Antibody variants against Arabidopsis SD3-1

The target comes from SD3-1, a G-type lectin S-receptor-like serine/threonine-protein kinase of Arabidopsis thaliana. Its site combines an aromatic patch, neighboring loops and a short helix.

Target sequence: EIQLGSKLVVGENTLWVSNNGDFALGFFNPPGLLNRFSIGIWFNSNSIPYDQRKVVWVAGAGVVVSDNSSYFELTRNGELVLFDSLLGVPVWNSKTNRFSVSSALLRDDGNLVLLKDREEIVWQSFG

Starting antibody Fv: VH: QVQLQESGPGLVKPSQTLSLTCSFSGFSLSTRGYYVGWIRQPSGKGLEWLAHIYYSGYTSYNPSLKSRLTISKDTSKNQVSLKITSVTAADTAVYFCARVRYDWFRGWTAMDVWGQGTLVTVSS VL: DIQMTQSTSSLSASVGDRVTITCRASQSISNYLSWYQQKPGKAVKLLIYDASNLETGVPSRFSGSGSGTDYTLTISSLQQEDFATYFCQQYDNYPLTFGQGTKLEIK

HC and LC mark the antibody's heavy and light chains, each numbered sequentially, and residues without a chain label are the target's. All structures and binding effects here are predicted by computation, not measured.

What follows from HC p.Tyr55Gln/LC p.Tyr94Ile? HC Tyr55 hydrogen-bonds to Asp51 and rests against it and Gln52, while LC Tyr94 contacts Leu34.

Predicted affinity holds steady, so the starting antibody remains the working design. The glutamine keeps the hydrogen bond, while the isoleucine only grazes Gly32 and Leu34. New contacts elsewhere, including a salt bridge from HC Arg106 to Asp67, may offset the lost packing.

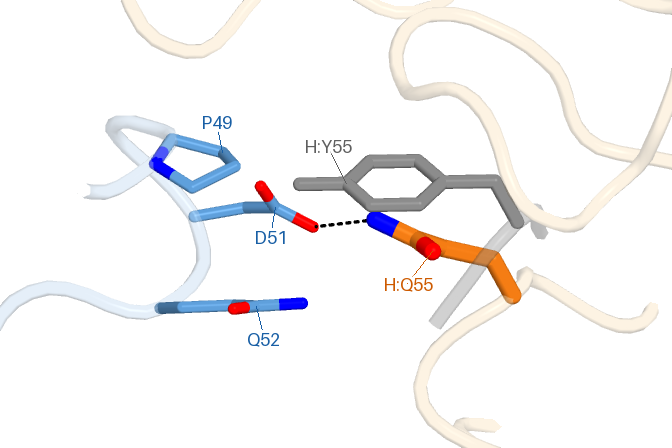
HC p.Tyr55Gln is shown with the old side chain gray, the new one orange, and target Pro49, Asp51 and Gln52 blue. In every panel, a dashed line is a polar contact in that particular model; the description keeps to bonds found in a majority of the models.

How does HC p.His52Tyr/p.Trp108Tyr fare? HC His52 has no stable target contact, while HC Trp108 lies against Leu34 and hydrogen-bonds through its backbone to Asn35.

Predicted affinity rises, and both edits carry forward. HC Tyr108 keeps the same contacts and HC Tyr52 adds none, so the contacts leave the gain unexplained.

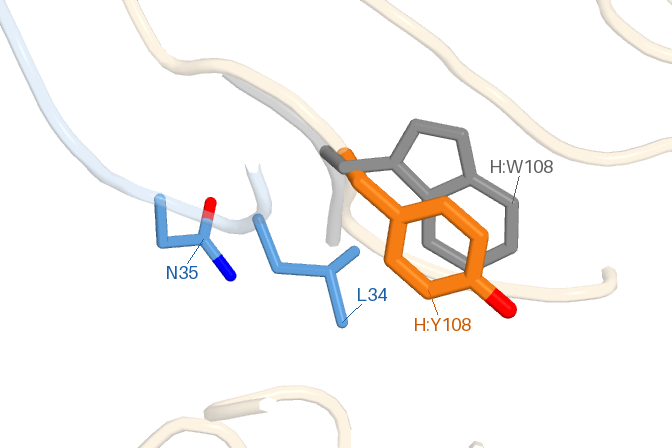
HC p.Trp108Tyr appears beside target Leu34 and Asn35.

What does HC p.Arg32Ser/p.Tyr52His/p.Ser60Tyr do? Of the outgoing residues, only HC Arg32 steadily touches the target, at Pro49.

Expected affinity is about the same, and the working design stays. HC Tyr60 meets Gly32 and hydrogen-bonds to its backbone, perhaps balancing the packing lost with the shorter HC Ser32.

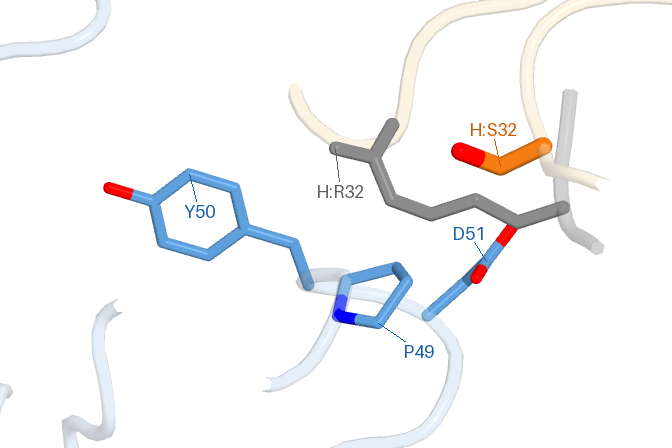
HC p.Arg32Ser is drawn with target Pro49, Tyr50 and Asp51.

What happens with HC p.Tyr52His/p.Tyr58Ile, both in CDR-H2? HC Tyr52 lacks a steady partner, and HC Tyr58 rests on Gly32.

Predicted affinity rises sharply, making this the working design. HC His52 stays unengaged, but HC Ile58, HC Tyr54 and HC Tyr102 now gather around Pro31, and HC Tyr35 hydrogen-bonds to the Gly32 backbone. Enclosing the nonpolar proline ring plausibly outweighs contacts lost at Asn35, Asp51 and Gln52, though neither edit is tested alone.

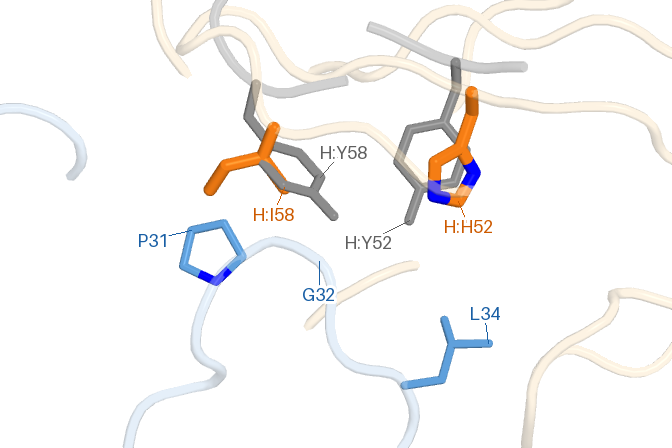
HC p.Tyr58Ile/p.Tyr52His is shown with target Pro31, Gly32 and Leu34.

What comes of HC p.His52Tyr/p.Ser56Ala/LC p.Asp92Asn? Neither heavy-chain residue has a lasting contact, while LC Asp92 hydrogen-bonds to Asn35.

The variant leaves predicted affinity essentially unchanged and is set aside. LC Asn92 keeps the bond and adds packing against Asn35, suggesting that a neutral amide suffices here. HC Tyr52 merely brushes Gly32 and Leu34.

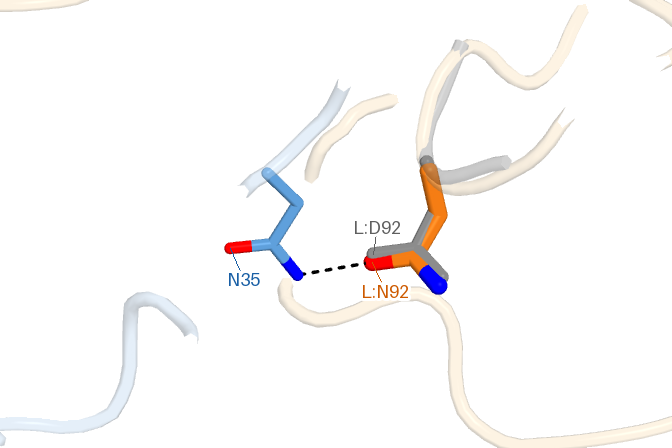
LC p.Asp92Asn appears beside target Asn35.

How does HC p.Arg32Ser/p.Gly33Ser, in CDR-H1, compare? HC Arg32 lies against Pro49 and Asp51, and HC Gly33 has no steady contact.

Computed affinity hardly moves, and neither edit is kept. HC Ser32 lets go of the target while HC Ser33 hydrogen-bonds to Asp51, possibly an even trade.

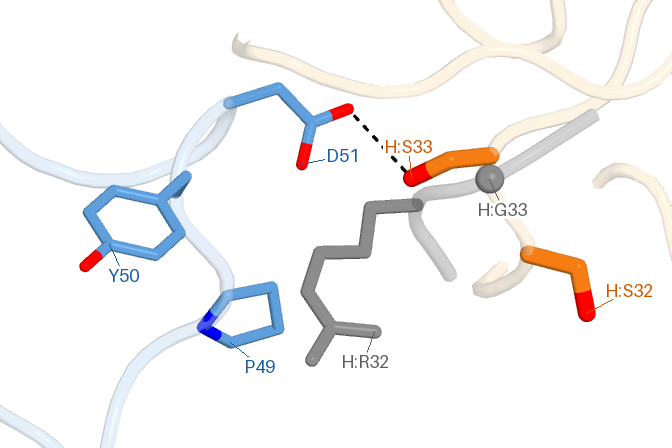
HC p.Arg32Ser/p.Gly33Ser is drawn with target Pro49, Tyr50 and Asp51.

What is the effect of HC p.Ile58Tyr/p.Trp104Phe/p.Phe105Trp? HC Ile58 touches Pro31. In CDR-H3, HC Trp104 sits against Phe28, Trp42, Tyr50 and Val55, with a backbone-to-backbone hydrogen bond to Asn29, and HC Phe105 meets Asn13, Leu15, Trp42 and Tyr50.

These edits are expected to reduce affinity greatly and are dropped. HC Tyr58 still touches Pro31, but HC Phe104 loses Val55 and HC Trp105 loses Trp42. The aromatic patch may need the original ring shapes, although the CDR-H2 edit could also be responsible.

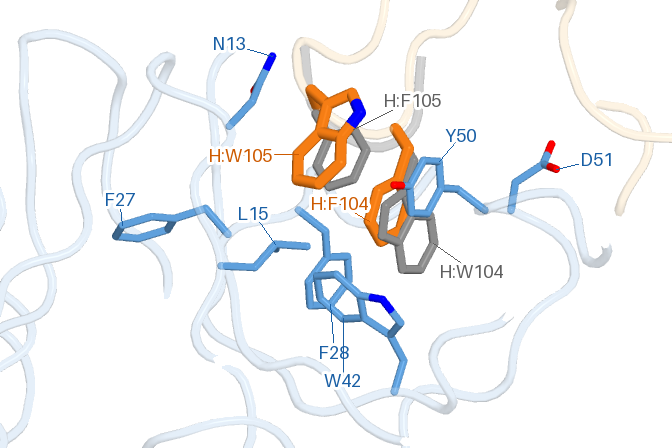
HC p.Trp104Phe/p.Phe105Trp is shown among target residues including Leu15, Phe28, Trp42 and Tyr50.

Where does HC p.Ile58Tyr/p.Thr109Tyr/p.Ala110Gly lead? HC Ile58 contacts Pro31, and the other two have no stable target partner.

Predicted affinity falls steeply, so the working design stands. Of the new residues only HC Tyr58 engages the target, at Pro31. HC Tyr54 and HC Tyr102 leave that proline, and HC Tyr35 loses its Gly32 bond. Isoleucine may leave its neighbors more room than tyrosine does, though the other edits could reshape CDR-H3.

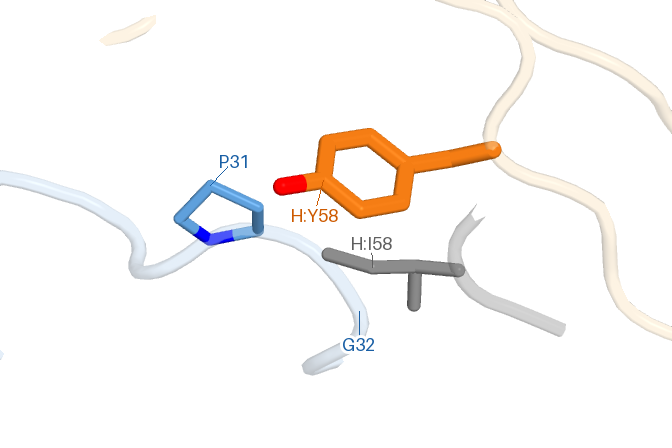
HC p.Ile58Tyr appears with target Pro31 and Gly32.

What about HC p.Arg32Glu/p.Tyr102Ala/p.Gly107Thr/LC p.Tyr32Asn? HC Arg32 touches Pro49 and Asp51. HC Tyr102 contacts Pro31 and Asn29, hydrogen-bonding to the latter's backbone, and HC Gly107 skims Asn29. LC Tyr32 meets Asn35 and hydrogen-bonds to Asp67.

A large fall in predicted affinity rules the variant out. Its placement on the target is too uncertain to describe contacts. Removing two tyrosine rings, putting negative charge near Asp51 or restricting a flexible glycine position could each contribute.

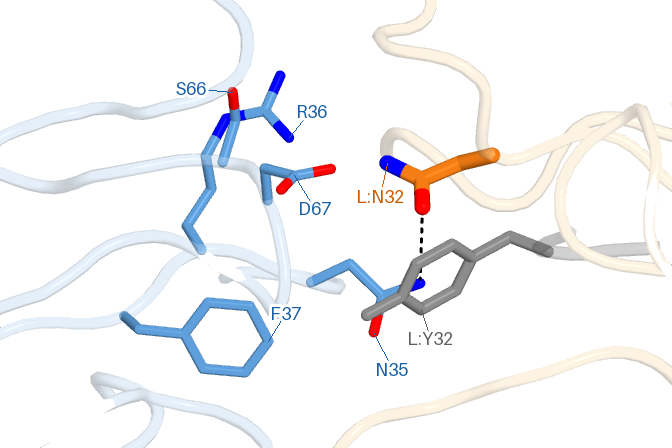
LC p.Tyr32Asn is drawn with target Asn35, Arg36, Phe37, Ser66 and Asp67.

How does HC p.Leu29Phe/p.Arg32Ser/p.Ser60Asn/p.Val100Ile/LC p.Asp92Asn perform? HC Arg32 contacts Pro49 and Asp51, HC Ser60 grazes Gly32, and LC Asp92 hydrogen-bonds to Asn35. The other two lack steady contacts.

Together the edits are expected to enhance affinity slightly, and all carry forward. HC Asn60 rests against Gly32 and bonds to its backbone, while LC Asn92 adds packing to its Asn35 bond. HC Ser32 only brushes the helix, and HC Phe29 and HC Ile100 stay unengaged. The amides may help, but no single edit can be credited.

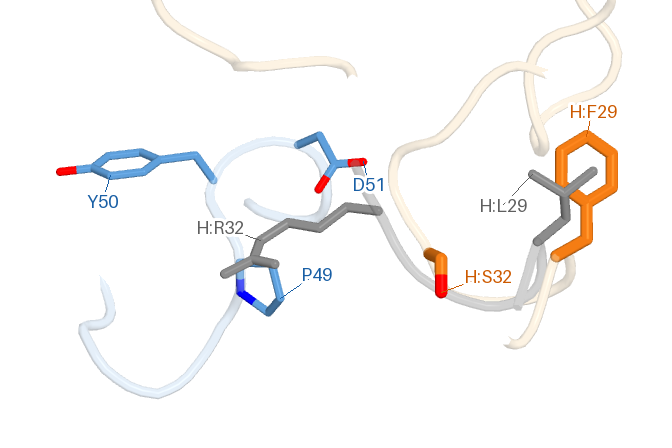
HC p.Arg32Ser/p.Leu29Phe is shown with target Pro49, Tyr50 and Asp51.

What results from HC p.Phe29Leu/p.Gly33Asn? HC Phe29 has no lasting contact, and HC Gly33 just reaches Asp51.

With predicted affinity level, the working design is retained. HC Leu29 adds no contact. The backbone of HC Asn33 hydrogen-bonds to Asp51, but HC Tyr54 loses its own bond there, so the changes may cancel.

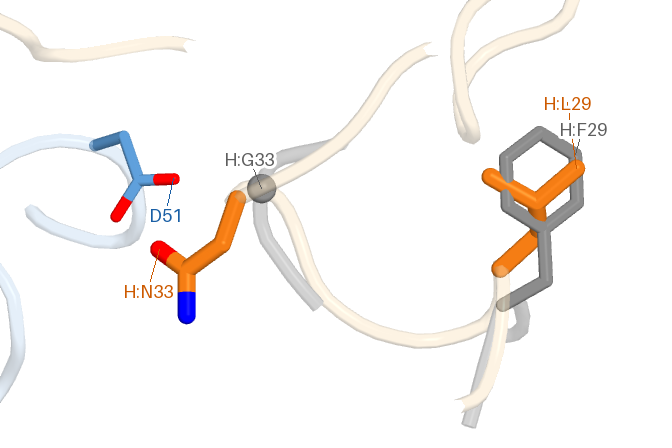
HC p.Gly33Asn/p.Phe29Leu appears with target Asp51.

What does HC p.Thr109Asp/p.Met111Phe/p.Val113Ile bring? None of these CDR-H3 residues steadily touches the target.

Predicted affinity falls slightly, and the edits are discarded. The replacements make no stable contacts either, but HC Phe105 loses Asn13, hinting at an indirect effect on loop shape.

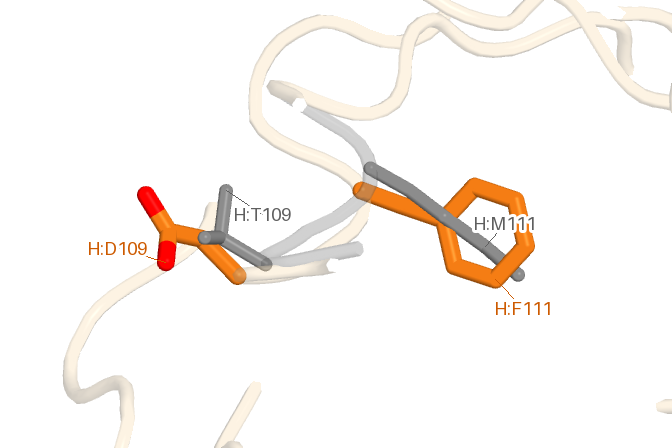
HC p.Thr109Asp/p.Met111Phe is shown with no target residue near enough to draw.

How does HC p.Asn60Ser/p.Ile100Val/p.Thr109Glu turn out? Only HC Asn60 engages the target, through packing and a hydrogen bond at Gly32.

No real change in affinity is predicted, so the working design stays. HC Ser60 scarcely reaches Gly32 and the others remain unengaged, suggesting that this bond is dispensable.

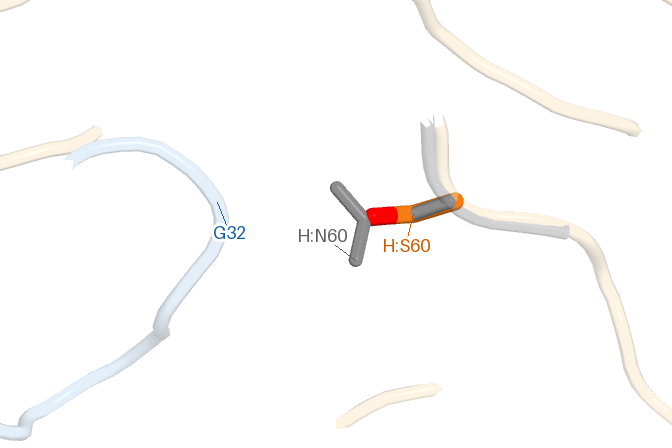
HC p.Asn60Ser is drawn beside target Gly32.

What follows from HC p.Phe29Leu/p.Tyr35Trp? HC Phe29 has no steady partner, while HC Tyr35 lies against Gly32 and hydrogen-bonds to its backbone.

Expected affinity remains similar, and the variant is not adopted. HC Leu29 stays clear of steady contact. HC Trp35 loses the bond but covers both Pro31 and Gly32, so its broader ring may compensate.

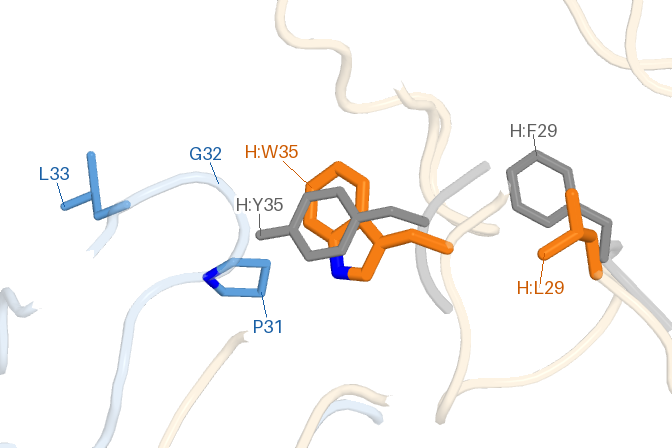
HC p.Tyr35Trp/p.Phe29Leu appears with target Pro31, Gly32 and Leu33.

The best design overall carries HC p.Leu29Phe/p.Arg32Ser/p.Tyr58Ile/p.Ser60Asn/p.Val100Ile/p.Trp108Tyr/LC p.Asp92Asn. Its predicted affinity is far above the starting antibody's, and its interface is modelled with confidence.

Final sequence: VH: QVQLQESGPGLVKPSQTLSLTCSFSGFSFSTSGYYVGWIRQPSGKGLEWLAHIYYSGITNYNPSLKSRLTISKDTSKNQVSLKITSVTAADTAVYFCARIRYDWFRGYTAMDVWGQGTLVTVSS VL: DIQMTQSTSSLSASVGDRVTITCRASQSISNYLSWYQQKPGKAVKLLIYDASNLETGVPSRFSGSGSGTDYTLTISSLQQEDFATYFCQQYNNYPLTFGQGTKLEIK

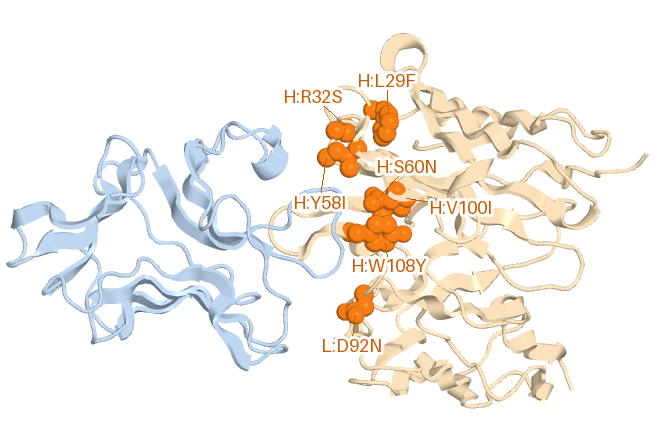
The whole final complex shows the target in pale blue, the antibody in pale orange, and side chains that differ from the start as orange spheres.

For this target, the predictions favor aromatic HC Trp104 and HC Phe105 on the patch around Trp42 and Tyr50, and a branched nonpolar HC Ile58 joining HC Tyr54 and HC Tyr102 around Pro31. They also favor HC Tyr108 against Leu34 and LC Tyr32 beside Asn35 and Asp67. Because edits come in groups, these preferences are inferences.

Hydrogen-bonding side chains suit HC position 55, facing Asp51, and LC position 92, facing Asn35, with some latitude in identity. Extra hydrogen bonds to Gly32 or Asp51 bring no dependable predicted gain. The combinations to avoid are those that restore HC Tyr58 while altering CDR-H3, or strip the rings from HC Tyr102 and LC Tyr32. Even remodelling the base of CDR-H3, away from direct contact, can carry a slight predicted cost.